# Interface mutations in a nanobody designed against an SCP-2 family protein

The target is an SCP-2 sterol transfer family protein from Actinocorallia.

Target sequence: MAKHAFLSAAWLDAVDALRPEWPEPPAELAGLLINLIVKGGPDGDVQVHTNSGVVARGLDASATTTVTVPFEVAERLYVKNDPSLVMTAIMSGDLTIEGDSAQVMALIGVQGEPTAEQLAFQRKIQDLTA

Starting nanobody, numbered sequentially along the chain: EVKLVESGGGLVQPGGSLRLSCAASGFSSIIILMGWYRQTPGKQRDLVADIFINGRTNYGDSVKGRFTISRDNTKNTVYLQMNSLKPEDTAVYYCAAILLENPNNMYWGQGTQVTVSS

Here is the predicted structure of the unmutated complex.
């Protein structure tokens, strides 16, 4: 299986190709749109959004919350499922929020008991990530 | 055991001001985020303002410049100063809090009615 750098153009294409396999999202994330400006990655700054917890290319005009976040923090949350660095970044100011902070807290806090379909999808994301 | 108690709501004329308070008790850990949401009948709760323990704030677009959120960490109390009130600000206002160790669990107050009317 080909692996792609997190948030690279190829990575975003590979995640988008999984769209028919998107599981029912956790209730906390259903329909939730958050824009992300990811700073300082290997290929520079990246503009993406999450839709129900799944990352997609570009900003979404419908989102009312925008997060500016360091690349390492975004990778720690999405690939490693480890929110501890995210909380540190919020408190230090390295992660900034415009809009509803509770939406961001919901995104970083979703690590309860995922369904089998959610786990399988998460594994696919991890398998395509370098 | 966690309780959030709102106060300061009421009836006010357009252009007037109100100050809401919310006292938090029963917490054994850090309250990292406190905030105010509002709800009109038949609609979801919308963010009015929130404030992190370090003082960083966020506001809903419709209230920027008119409302100010502040926080007294020694009293675990959050305040919302509402100036230049409009009939569109009429709603039930809810206090909310998030604890540091459980960031996906939001605690809610009972709500306080704000009515802006002639």
């Amino acid at each position: 299986m080909a692996k792609h750098a997190f948030l690279s153009a190829a990575w975003l294409d590979a995640v988008d190709a999984l769209r028919p396999e998107w599981p029912e999202p956790p209730a906390e994330l259903a329909g939730l749109l958050i824009n992300l400006i990811v700073k300082g990655g290997p290929d520079g700054d990246v503009q993406v959004h999450t839709n129900s917890g799944v990352v997609a290319r570009g900003l979404d005009a419908s989102a009312t919350t925008t997060v500016t976040v360091p690349f390492e923090v975004a990778e720690r949350l999405y690939v490693k499922n480890d929110p501890s660095l995210v909380m540190t970044a919020i408190m230090s100011g390295d992660l900034t929020i415009e809009g509803d902070s509770a939406q961001v807290m919901a995104l970083i806090g979703v690590q309860g008991e995922p369904t089998a379909e959610q786990l399988a999808f998460q594994r696919k994301i991890q398998d395509l990530t370098a | 055991e966690v309780k959030l108690v709102e106060s300061g709501g009421g009836l006010v004329q357009p252009g007037g001001s109100l100050r809401l308070s919310c006292a938090a008790s029963g917490f054994s850990s850090i309250i990292i985020l406190m905030g105010w949401y509002r709800q009109t009948p038949g609609k979801q709760r919308d963010l009015v303002a929130d404030i992190f323990i370090n003082g960083r704030t966020n506001y809903g677009d419709s209230v920027k410049g008119r409302f100010t959120i502040s926080r007294d960490n020694t009293k675990n109390t959050v305040y919302l100063q509402m100036n230049s009130l409009k009939p569109e600000d009429t709603a039930v206002y809810y206090c909310a809090a998030i604890l540091l160790e459980n960031p996906n669990n939001m605690y809610w107050g009972q709500g306080t009615q704000v009515t802006v009317s002639s």

All structures and binding effects are computed predictions, not measurements.

## The edges of the interface and the CDR3 loop

In a word, the predicted effect of I32L/N58H on the starting template is harmful, and severely so. In the template, binder Ile32 in CDR1 rests against target Met91, and binder Asn58 in CDR2 hydrogen-bonds to target Ser101. The mutant cannot be placed reliably on the target, so its contacts are unknown. A histidine ring may be unable to reproduce the amide's hydrogen bond, but this design does not separate the two mutations. The starting template is kept.

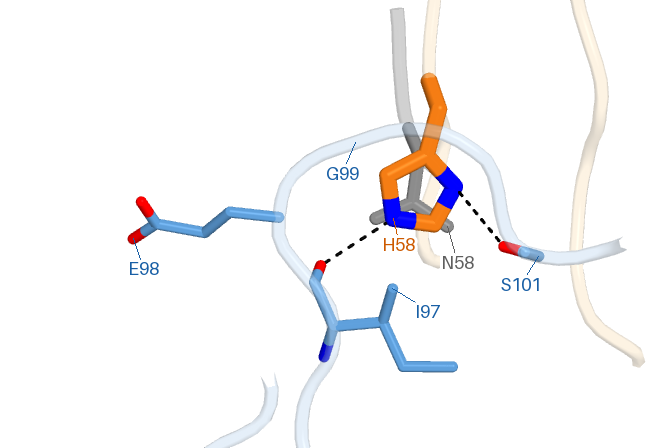
N58H is shown near target Ile97, Glu98, Gly99 and Ser101, with the old side chain in gray, the new one in orange and target residues in blue. Each close-up shows one of several predicted models, with close polar atoms joined by dashes; a bond that most other predictions lack is treated as absent in the text.

The N104R mutant is predicted to bind the target more tightly than the template. Binder Asn104 in CDR3 touches only target Gly109, hydrogen-bonding to its backbone. Arginine gives up that bond but lies along target Gly109 and Val110 and forms salt bridges with target Glu28 and Glu113. The gain probably comes from a long, positively charged side chain reaching acidic groups that asparagine leaves unpaired. This design becomes the template.

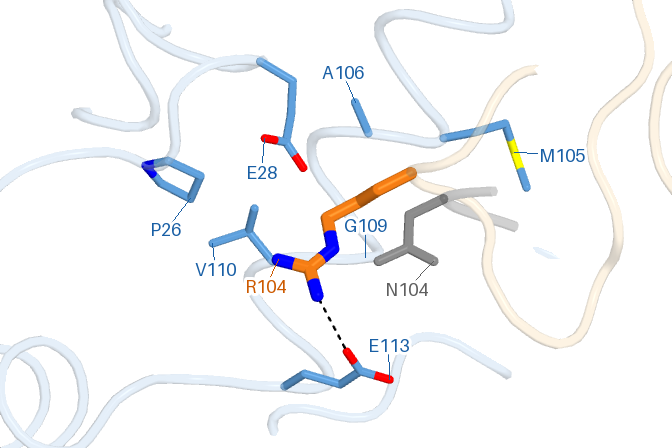
N104R is shown with target Glu28, Gly109, Val110 and Glu113.

The computed outcome of N105K for engagement of the target is essentially no change. Neither asparagine nor lysine at binder position 105 makes a persistent target contact, which suggests that positive charge in CDR3 helps only where it has a partner. Elsewhere, binder Arg56 gains a hydrogen bond to the backbone of target Ile90, without evident benefit. The mutation is not carried forward.

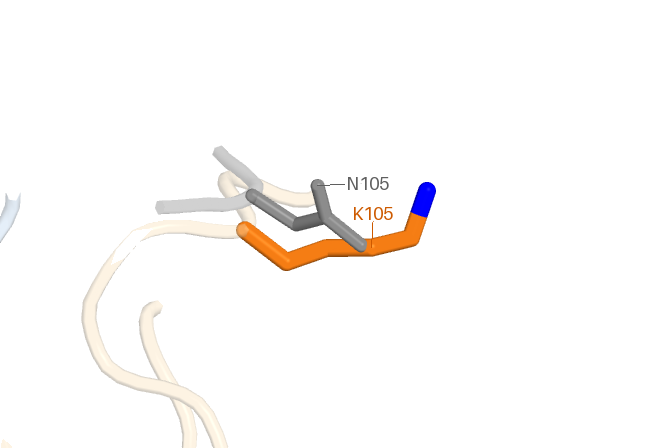
N105K is shown with no target residue close enough to be drawn.

The binder bearing P103S is predicted to perform like the template. Binder Pro103 sits against target Met105, and serine keeps this contact while adding a hydrogen bond to that residue's backbone. Other contacts shift as well: binder Phe52 replaces binder Ile53 against target Met91, binder Asn58 moves its hydrogen bond from target Ser101 to the Gly99 backbone, and binder Arg104 loses its salt bridge with target Glu28. The gains and losses may simply cancel. The template keeps its proline.

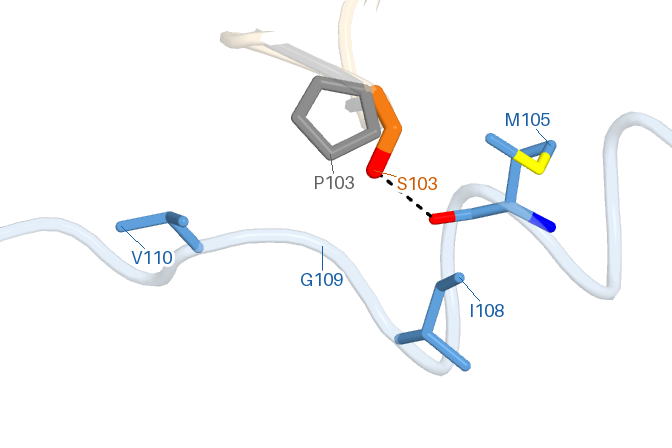
P103S is shown with target Met105, Ile108, Gly109 and Val110.

## The surface facing target Ser101, Ala102 and Met105

Summed up briefly, the prediction for D50R/I98T is far worse than for the template. Binder Asp50 in CDR2 hydrogen-bonds to both the backbone and the side chain of target Ser101, despite lying near the like charge of target Asp100. Binder Ile98 in CDR3 covers target Ala102 and Met105. No dependable complex emerges for the mutant. Arginine cannot accept hydrogen bonds as aspartate does, and threonine offers less nonpolar surface than isoleucine, so either mutation could contribute. Neither is retained.

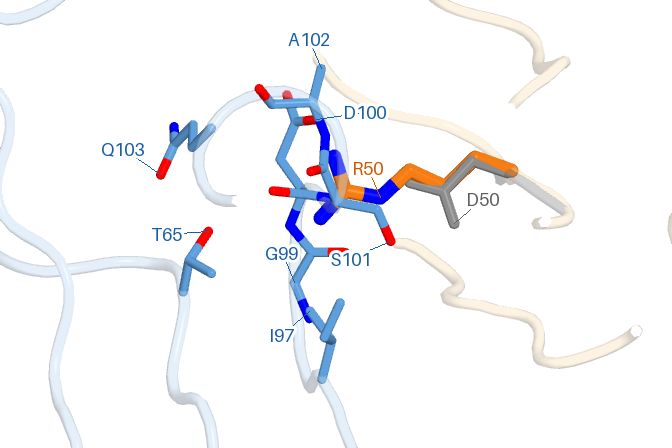
D50R is laid onto the template's pose beside target Gly99, Asp100, Ser101 and Ala102.

The I98M mutant is expected to bind much more weakly than the template. Methionine meets the same target residues as isoleucine, Ala102 and Met105, so the local contacts do not explain the loss. Further along CDR3, binder Arg104 loses its salt bridge with target Glu113 and instead bonds to the backbone of target Ala106 and Gly109. The stiffer, β-branched isoleucine may help hold the loop in position, and it stays in the template.

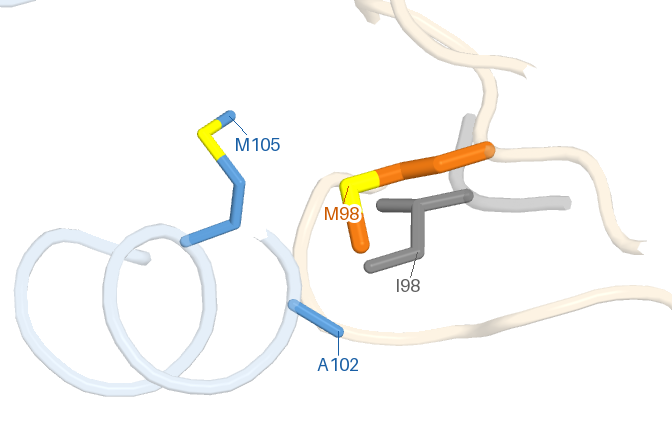
I98M is shown with target Ala102 and Met105.

## CDR2 opposite target Ile90 and Met91

For engagement of the target, the modelled outcome of R56I is an improvement. Binder Arg56 donates a hydrogen bond to the backbone of target Ser92, whereas isoleucine only grazes target Ile90 and Met91. Such light contact hardly accounts for the gain, although a compact nonpolar residue may suit the rim of this hydrophobic patch better than a long, charged one. R56I joins N104R in the template.

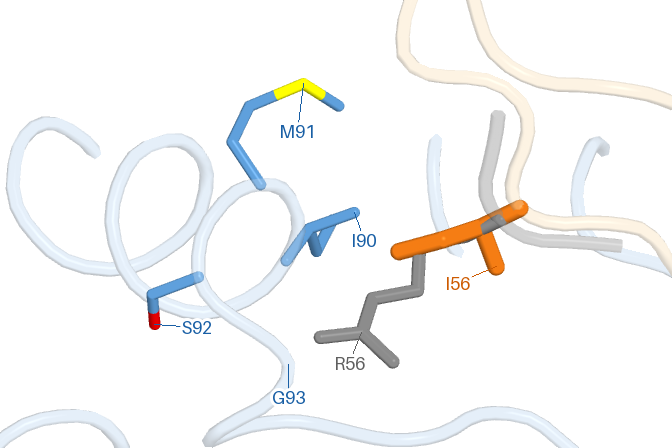
R56I is shown with target Ile90, Met91, Ser92 and Gly93.

The binder bearing F52L is predicted to underperform the template by a wide margin. The ring of binder Phe52 is nestled among target Ile90, Met91, Ile97, Ser101 and Met105. Leucine loses Met91 and only brushes the other four. Target Met91 also loses its contact with binder Ile32 and its backbone hydrogen bond with binder Asn54. The smaller side chain apparently underfills a central hydrophobic site, and new contacts nearby do not compensate. The phenylalanine is kept.

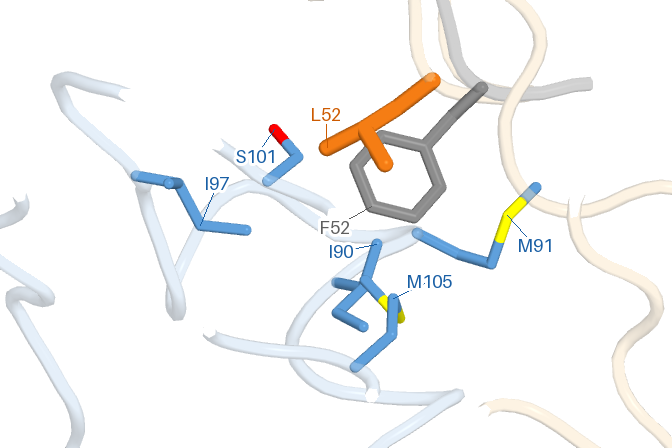
F52L is shown among target Ile90, Met91, Ile97, Ser101 and Met105.

In a word, the prediction for I56F is worse. The light contacts of binder Ile56 with target Ile90 and Met91 give way to a ring lying against target Gly93. Hydrophobicity alone therefore seems insufficient here, perhaps because the larger side chain cannot settle at the edge of the patch. The template retains isoleucine.

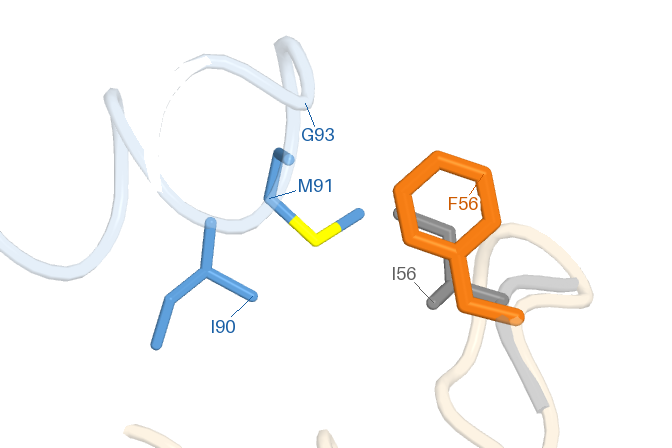
I56F is shown with target Ile90, Met91 and Gly93.

The N54F/N58S mutant is predicted to bind far less tightly than the template. Binder Asn54 leans on target Met91 and hydrogen-bonds to its backbone, while binder Asn58 bonds to target Ser101. The mutant's position on the target is too uncertain for contacts to be assigned. A phenylalanine side chain cannot make the first bond and serine may be too short for the second, but their shares of the loss are unknown. Both asparagines stay.

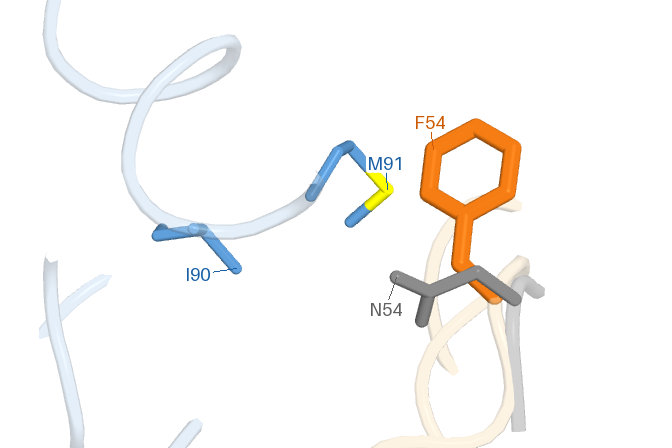
N54F is laid onto the template's pose beside target Ile90 and Met91.

## Charged positions in CDR3 and CDR2

The computed outcome of R104F for engagement of the target is a large loss. In the current template, binder Arg104 forms a salt bridge with target Glu113. Phenylalanine instead lies against target Ala106 and Gly109, and contact with these small residues appears to be a poor substitute for the charge pair. The mutation is dropped.

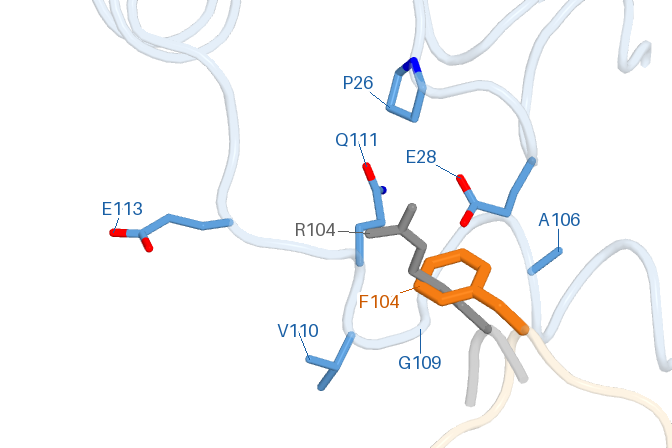
R104F is shown with target Glu28, Ala106, Gly109 and Glu113.

The binder bearing D50K is expected to fall far short of the template. Lysine might seem a natural partner for target Asp100, yet the mutant has no well-defined binding mode. The two hydrogen bonds from binder Asp50 to target Ser101 probably outweigh any repulsion, and a long cationic side chain may not fit. The same reasoning could apply to D50R/I98T. The aspartate remains.

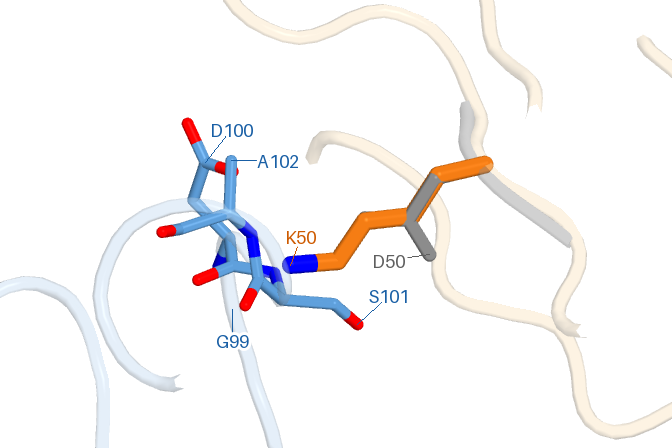
D50K is laid onto the template's pose beside target Gly99, Asp100, Ser101 and Ala102.

Put in one word, the predicted effect of R104Q is unfavorable. Glutamine touches target Gly109 but lacks arginine's salt bridge with target Glu113. The loss is smaller than with phenylalanine, perhaps because a polar side chain is better tolerated near acidic groups. Asparagine, glutamine and phenylalanine all rank below arginine, which points to its charge and reach. The template is unchanged.

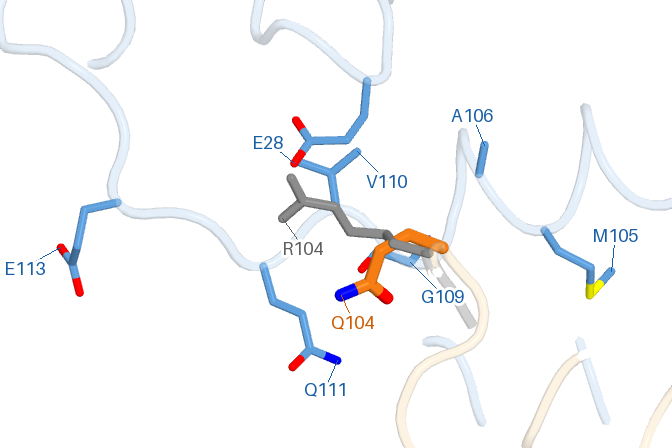
R104Q is shown with target Glu28, Gly109, Val110 and Glu113.

## The loops around the target's hydrophobic patch

The I56M/N58I mutant is predicted to bind much more weakly than the template. It alters both the glancing contact of binder Ile56 with target Ile90 and Met91 and the hydrogen bond from binder Asn58 to target Ser101, and it yields no trustworthy complex. An isoleucine side chain cannot supply that bond. Every design that replaces binder Asn58 fares similarly, although each carries a second mutation. Neither change is adopted.

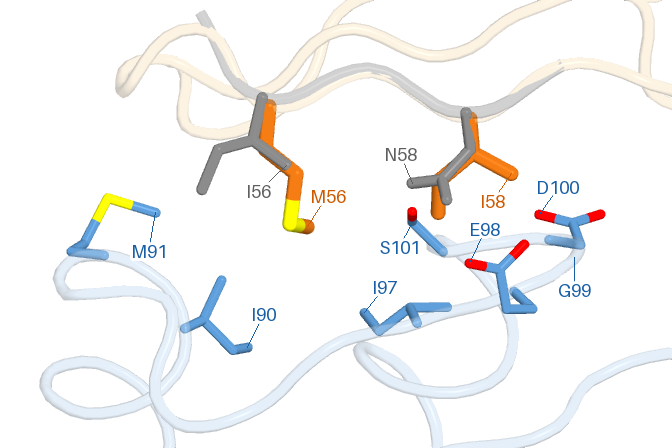
I56M/N58I is laid onto the template's pose near target Ile90, Met91, Ile97 and Ser101.

The modelled outcome of I32L/P103L for engagement of the target is an improvement. Binder Ile32 contacts target Met87 and Met91, and leucine keeps only Met87. Binder Pro103 touches only target Met105, whereas Leu103 also reaches target Met87, Ile108 and Gly109. This wider nonpolar contact is a plausible source of the gain, though neither mutation is tested alone. That I32L is tolerated here also casts suspicion on N58H in the earlier pair. Both leucines are carried forward.

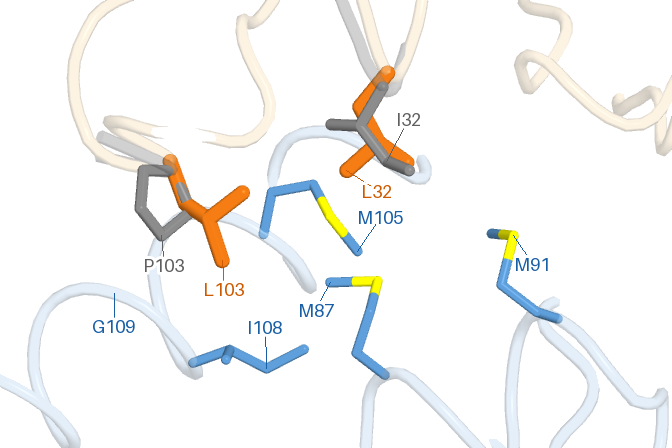
I32L/P103L is shown with target Met87, Met91, Met105, Ile108 and Gly109.

## The interface as a whole

The best design carries I32L/R56I/P103L/N104R. It is predicted to bind far better than the starting nanobody, and its interface is modelled with confidence.

Final sequence: EVKLVESGGGLVQPGGSLRLSCAASGFSSIILLMGWYRQTPGKQRDLVADIFINGITNYGDSVKGRFTISRDNTKNTVYLQMNSLKPEDTAVYYCAAILLENLRNMYWGQGTQVTVSS

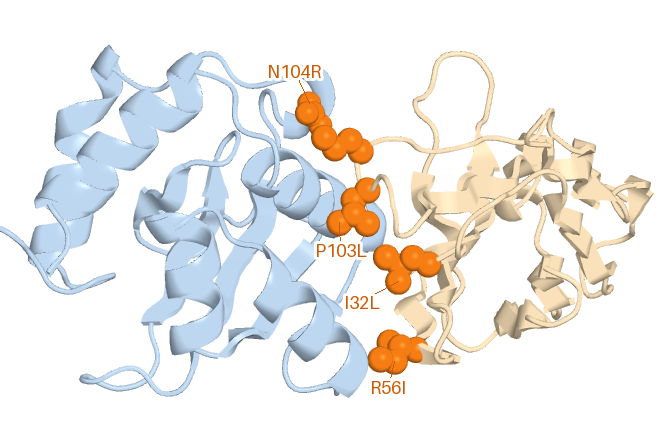
The final complex is shown with the target in pale blue, the binder in pale orange and the side chains that differ from the start as orange spheres.

The predictions favor a binder that covers the nonpolar surface formed by target Met87, Ile90, Met91, Ile97, Ala102, Met105 and Ile108. On the binder, this means an aromatic ring at position 52, isoleucine at 98, a compact aliphatic residue at 56 and the pair of leucines at 32 and 103. Binder Leu33, Tyr37, Leu47 and Met106 add contacts with target Asp100 to Ala102, but their preferences are untested.

The favored polar contacts are specific. Binder Asp50 and Asn58 hydrogen-bond to target Ser101, and binder Asn54 to the backbone of target Met91, although the evidence for both asparagines comes only from double mutants. Binder Arg104 pairs with target Glu113 and, less consistently, Glu28.

The predictions argue against a cation at binder position 50, a neutral residue at 104, the smaller leucine at 52, the more flexible methionine at 98 and a bulky ring at 56. They show no benefit from added positive charge at binder position 105, where it finds no partner on the target.